User: What surface does this minibinder cover on its target, a site-specific integrase from Bacillota?

Target, possibly a single domain: MQIETFVKDFEEFLIKEGKMQKTIISYTGDVKMFLEFLNSKGVTFDGNLTRFYITAYKEHLIKENYTISTINKKINSLHSFNQY

Starting binder: SLSKKEVERYLKLGERYLKLAEKTLDPKYLKKAAKYYEKVAKYASKPIREEKAKKLDKAAVKVLLSLPPAN

Co-folded model of the target and the binder:
Amino acid sequence: MQIETFVKDFEEFLIKEGKMQKTIISYTGDVKMFLEFLNSKGVTFDGNLTRFYITAYKEHLIKENYTISTINKKINSLHSFNQY
Amino acid sequence: SLSKKEVERYLKLGERYLKLAEKTLDPKYLKKAAKYYEKVAKYASKPIREEKAKKLDKAAVKVLLSLPPAN
């Protein structure tokens, strides 16, 4: 339910996998931003990273003028979050 | 397991909730549509599953981003 709980669990997974601190900060930051986006739209994340949430988030990032490279990087973080 | 008629019914319910989501801009109807499509996912062909997933994507963009009514 809480954003912090999901982010902390993912952070612990990344630490266990031996990821560098910069990578951990980057990935958890990307996940937190996504979950805050969903929360701002009245959607409570339930642990299921549904395709249509990611699609809407990607469009949001485009409208916020992120570069395609940055958008792809952020979406890749979400795929890593979905796989753990 | 689901009969062919039950599969068709769930696909129709999913479509009705997609329309309701787009009409009301309420994300709860996106969730309802997705639940019905999920109930039939293993009984539906891959083209049907992809068609419904694309419809959900389009509806989610409209609902979650609350696009302006005119371009």

Model: It covers a patch of helices and a loop, where target F37, V43, F52 and Y53 lie among charged residues such as R51 and E59. The binder meets them with helices 2 and 3. All structures and binding effects here are computed predictions, not experimental measurements.

User: What does A34→G/L67→H do to the binder?

Model: A34 in helix 2 rests against target F52, while loop residue L67 grazes target K63. The pair is predicted to improve binding and becomes the running best, the base for the next variant. G34 only brushes target F52 and H67 has no lasting contact, but binder L64 gains packing against target K41, which may help.

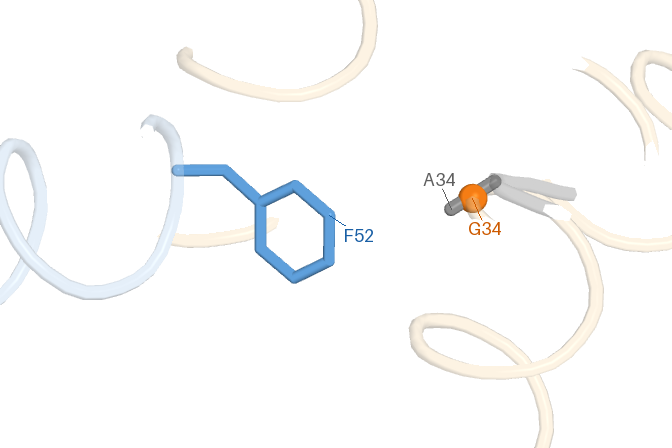
A34→G beside target F52, with old side chains gray, new ones orange and target residues blue. Only one of the repeated predictions is pictured each time, with dashes for its possible hydrogen bonds; some don't hold up in repeat predictions, and the text doesn't count them.

User: And L11→Y/E38→I?

Model: L11 in helix 1 has no stable target contact, and E38 in helix 2 skims target N48. This variant is expected to be a stronger binder and is kept. Y11 stays off the target and I38 brushes target L49. The benefit may be indirect, as binder A53 and D57 settle against target F52, although binder E50 loses its salt bridge to target R51.

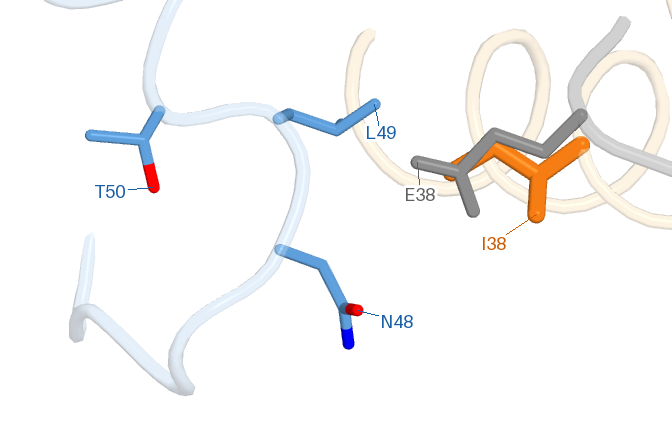
E38→I near target N48, L49 and T50.

User: What about G34→A/A53→G/L56→W/L64→D?

Model: G34 grazes target L49. In helix 3, A53 and L56 lie against target F52, and L64 against target Y53 and A56. The set is predicted to impair binding severely and is dropped. The binder docks differently, with W56 reaching target I54 and H79, and D64 meeting target K58. Disrupting several nonpolar contacts together probably undermines the original fit.

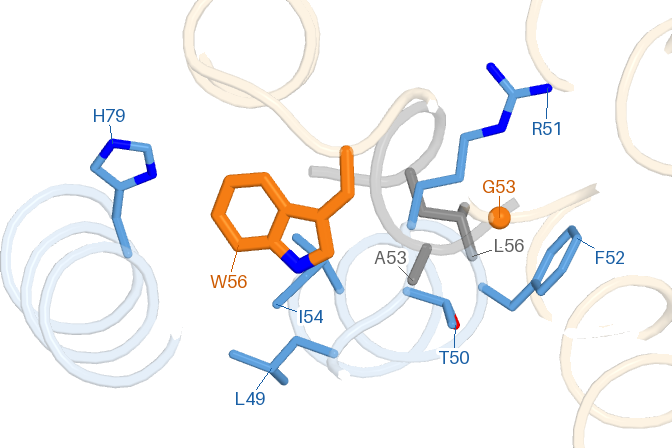
L56→W/A53→G near target R51, F52 and H79, with the old binder overlaid on the new pose.

User: How does K35→Q/D57→E/V61→I/L64→V fare?

Model: K35 and D57 form salt bridges with target D46 and R51 respectively, while V61 and L64 flank target A56. A weaker binder is expected, so the running best stands. E57 keeps its bridge but loses a hydrogen bond to target T55, V64 leaves target Y53, and binder positions 31 and 35 lose their bridges to target D46. Any of these losses could contribute.

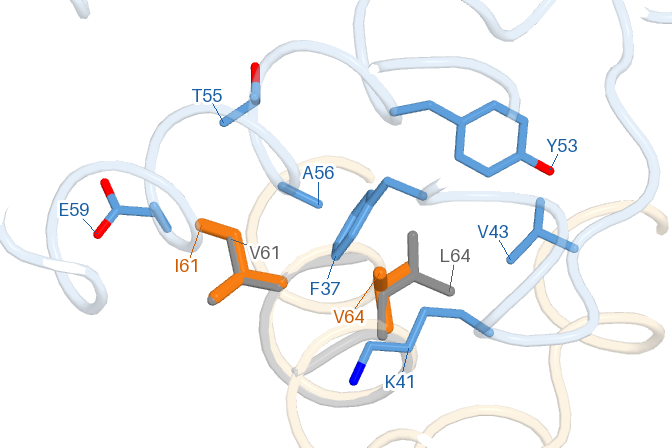
L64→V/V61→I near target Y53, A56 and E59.

User: And D57→G alone?

Model: Besides pairing with target R51, D57 touches target F52 and hydrogen-bonds to target T55. The substitution is predicted to impair binding greatly and is discarded. Glycine retains only glancing contacts, suggesting that the polar links matter, though it may also loosen the helix.

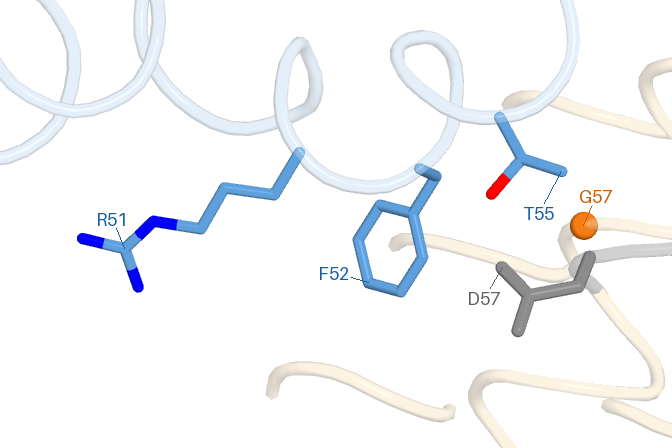
D57→G beside target R51, F52 and T55.

User: What happens with A53→V/A60→E?

Model: Both alanines sit against target F52. The variant is expected to bind far more weakly and is set aside. It has no reliable placement, so contacts cannot explain this, but burying a charge beside the ring could be costly.

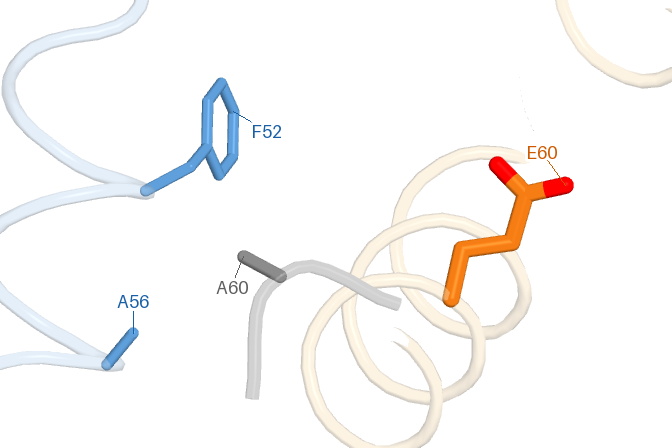
A60→E near target F52 and A56, overlaid on the earlier pose.

User: And L56→F/P69→I?

Model: L56 leans on target F52, and loop residue P69 skims target K41. Together the substitutions are predicted to impair binding sharply, and neither is kept. The docking becomes uncertain; phenylalanine might fit poorly where leucine sat.

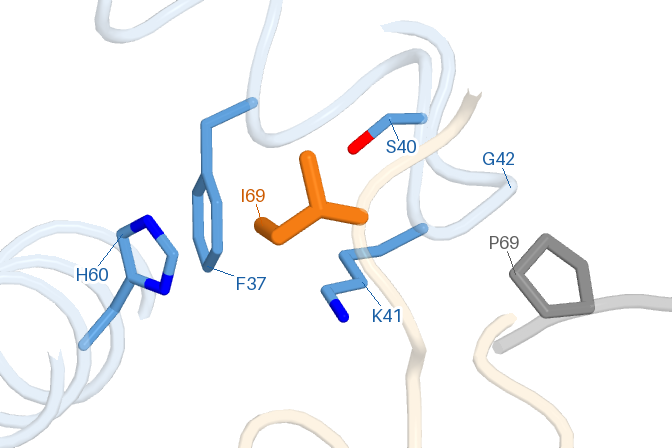
P69→I near target F37 and K41, overlaid on the earlier pose.

User: What does E22→I do?

Model: E22 in helix 1 makes no lasting target contact. Its replacement is predicted to improve binding and is carried forward. I22 also stays off the target, while binder Y37 now meets target F52, so the effect is presumably indirect.

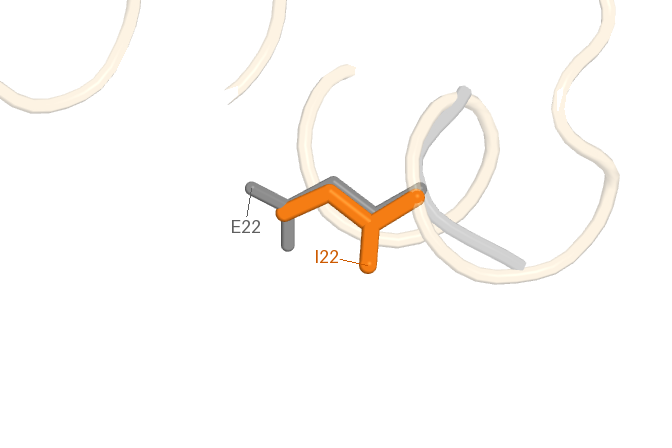
E22→I, with no target residue close enough to draw.

User: And A53→E?

Model: A53 contacts target F52. This variant is expected to be a weaker binder and is dropped. Glutamate still reaches the ring, but its charge probably suits that nonpolar surface less well.

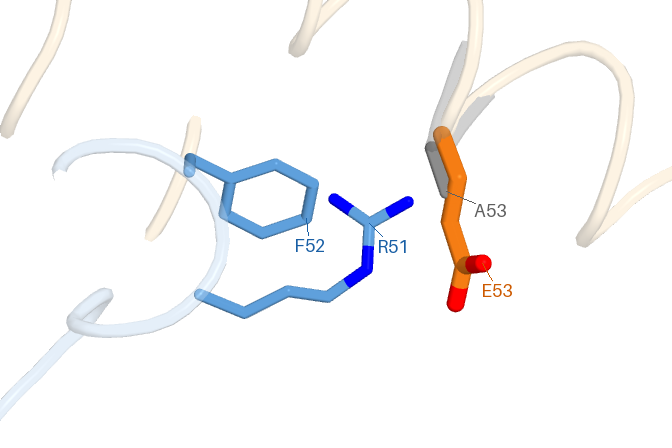
A53→E beside target R51 and F52.

User: How about L56→M/D57→V?

Model: Both original residues touch target F52, and D57 also links to target R51 and T55. A much weaker binder is expected, leaving the running best unchanged. No dependable arrangement emerges, plausibly because valine cannot make aspartate's polar bonds, though methionine may contribute.

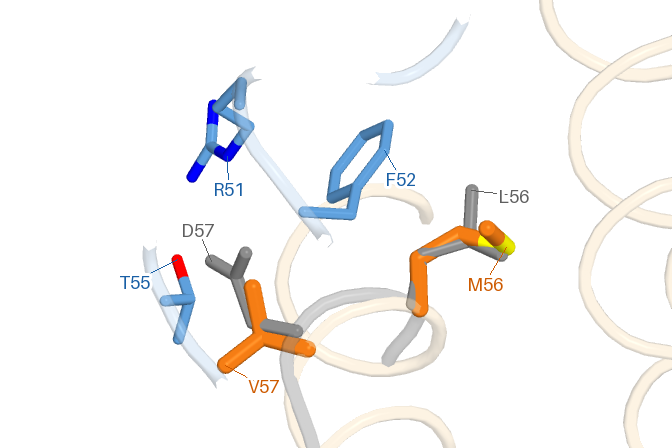
L56→M/D57→V near target R51, F52 and T55, overlaid on the earlier pose.

User: What about A60→G?

Model: A60 holds its methyl group against target F52. Removing it is predicted to impair binding heavily, so alanine stays. The binder's position is unresolved; lost packing and a floppier helix are both possible causes.

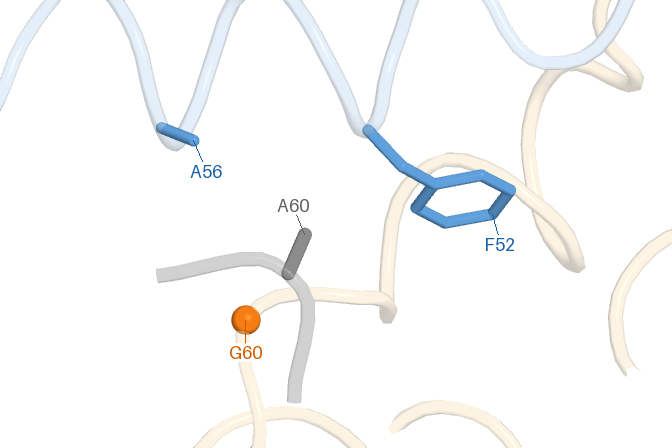
A60→G near target F52 and A56, overlaid on the earlier pose.

User: And A60→F?

Model: This puts a ring on that same methyl beside target F52. It too is expected to give a far weaker binder and is rejected. No trustworthy docking results. Taken with the glycine and glutamate variants, this suggests a space sized for alanine.

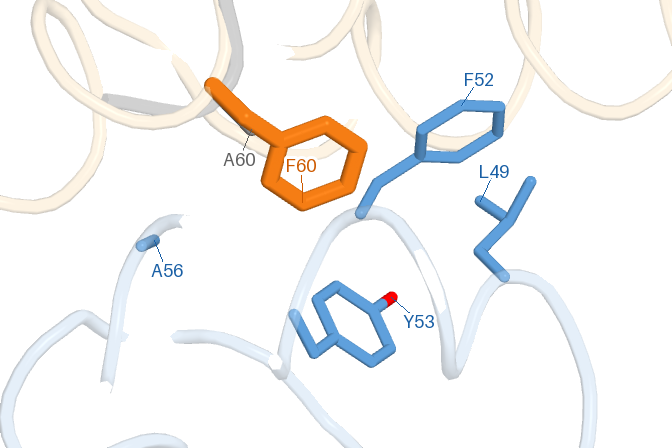
A60→F among target L49, F52, Y53 and A56.

User: What comes of L56→F/V61→P/L64→R/L65→Y?

Model: L56 touches target F52, V61 target T55 and E59, L64 target Y53 and A56, and L65 target F37, E59, H60 and K63. The combination is predicted to impair binding severely and is discarded. Its placement is uncertain. Proline could distort helix 3, but no substitution can be singled out.

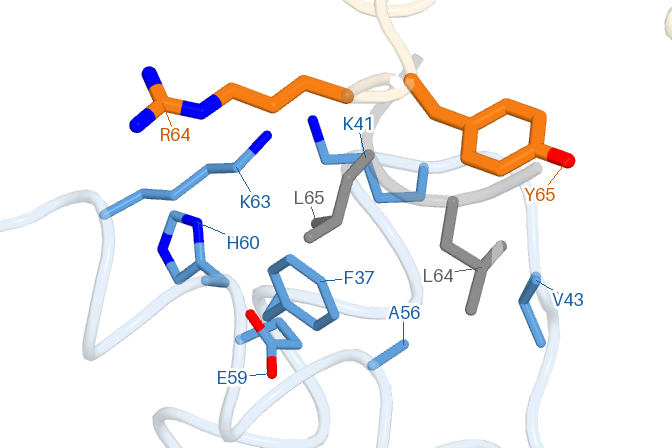
L64→R/L65→Y near target F37, A56 and H60, overlaid on the earlier pose.

User: And K31→Y?

Model: K31 in helix 2 forms a salt bridge with target D46. Tyrosine is predicted to improve binding and joins the running best. It hydrogen-bonds to target D46 and lies against both that residue and target L49. Adding packing while keeping a polar link probably suits this mixed loop surface.

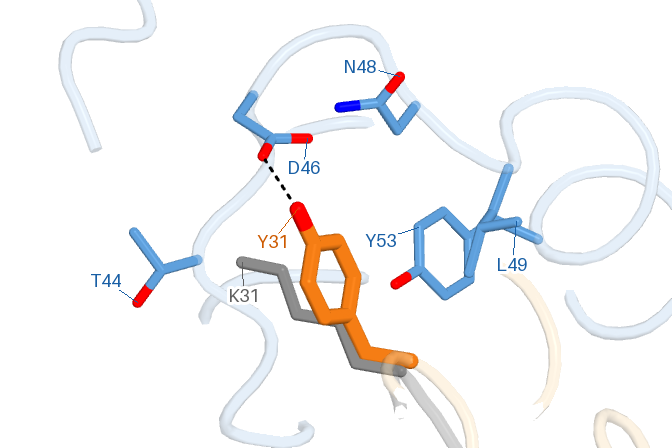
K31→Y near target D46, N48 and L49.

User: What about P27→W/D57→Y?

Model: P27 nestles against target G42 and V43, while D57 engages target R51, F52 and T55. The variant is expected to be a much weaker binder and is dropped. The binder shifts, with W27 on target F37 and K41, and Y57 keeping only target F52. Lost polar bonds and added bulk may both matter.

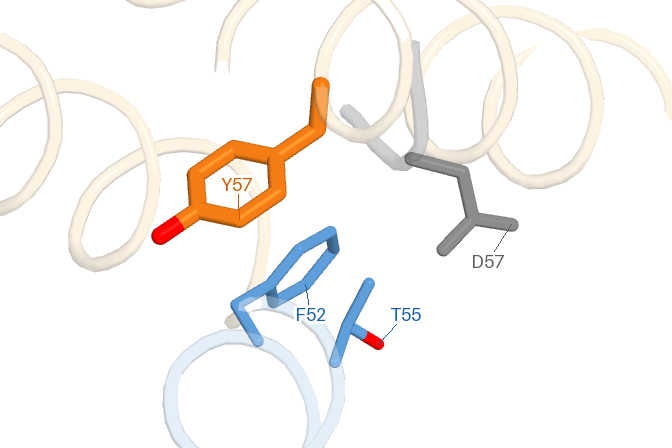
D57→Y near target F52 and T55, with the old binder overlaid on the new pose.

User: How does K35→R/I48→L/K52→L/A53→L fare?

Model: K35 touches target N48 and A53 target F52; I48 and K52 lack stable target contacts. A stronger binder is expected, and all four are kept. R35 adds target L49 and L53 adds target R51, while L48 and L52 remain off the interface. Broader packing may explain the gain, though no substitution is isolated.

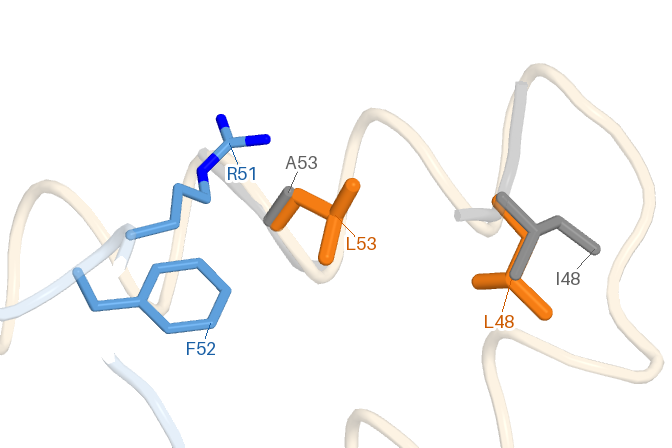
A53→L/I48→L with target R51 and F52.

User: And L53→Y/L64→I?

Model: L53 covers target R51 and F52, and L64 meets target K41, V43, Y53 and A56. Predicted binding is essentially unchanged, so both leucines stay. The replacements keep those partners and I64 adds target F37, suggesting some latitude in shape.

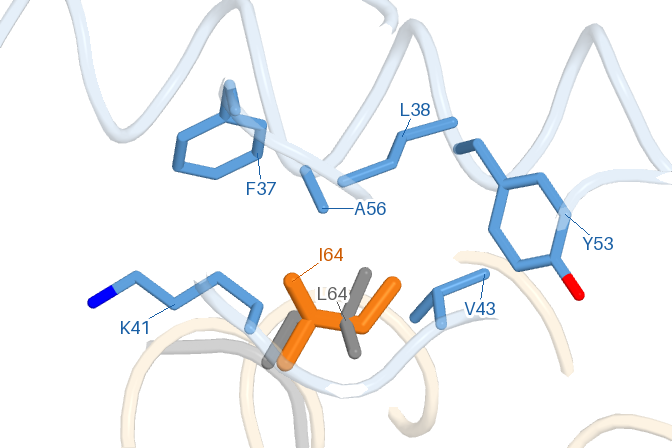
L64→I among target F37, K41, V43, Y53 and A56.

User: What about L53→I?

Model: L53 again starts against target R51 and F52. The variant is expected to bind about as well and is not adopted. Isoleucine retains only target F52, which may be the more important partner.

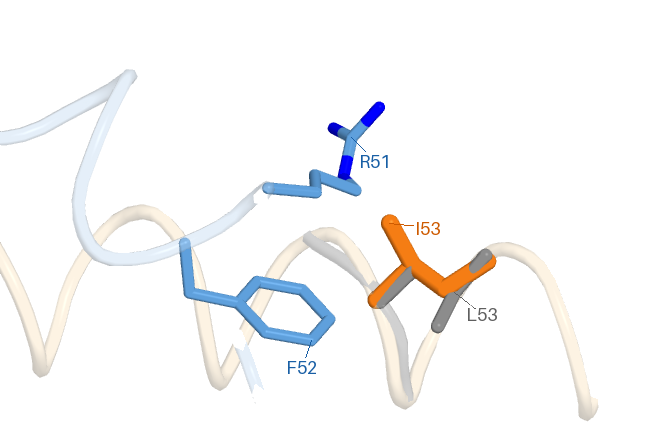
L53→I beside target R51 and F52.

User: Which design comes out best, and what does this target want?

Model: The overall best carries L11→Y/E22→I/K31→Y/A34→G/K35→R/E38→I/I48→L/K52→L/A53→L/L67→H and is expected to be a far stronger binder than the starting design.

Its sequence: SLSKKEVERYYKLGERYLKLAIKTLDPKYLYKAGRYYIKVAKYASKPLREELLKKLDKAAVKVLLSHPPAN

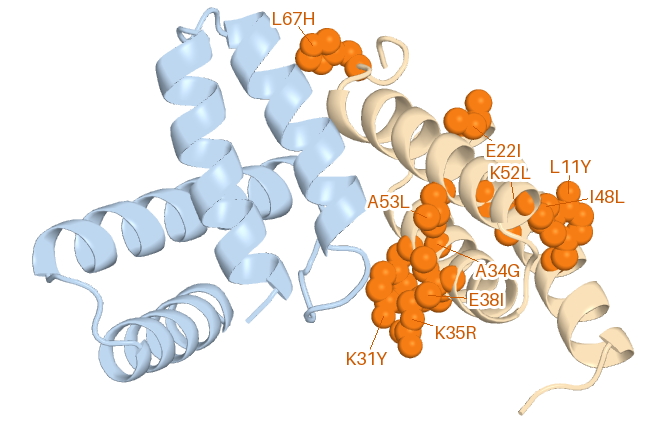
The final complex, with the target pale blue, the binder pale orange and side chains that differ from the start as orange spheres.

The predictions favor surrounding target F52 with nonpolar binder side chains: alanine at 60, leucine at 56, and leucine, isoleucine or perhaps tyrosine at 53, with I38 alongside. They also favor binder D57 for its bonds to target R51 and T55, and binder Y31 against the target loop at D46 and L49. Binder P27, R35, V61, L64 and L65 complete the interface, although these, like positions 38 and 56, change only in combinations.

The predictions argue against removing binder D57, shrinking or enlarging A60, or placing glutamate beside target F52. Less certainly, they disfavor a charge at binder position 64 and a proline at 61.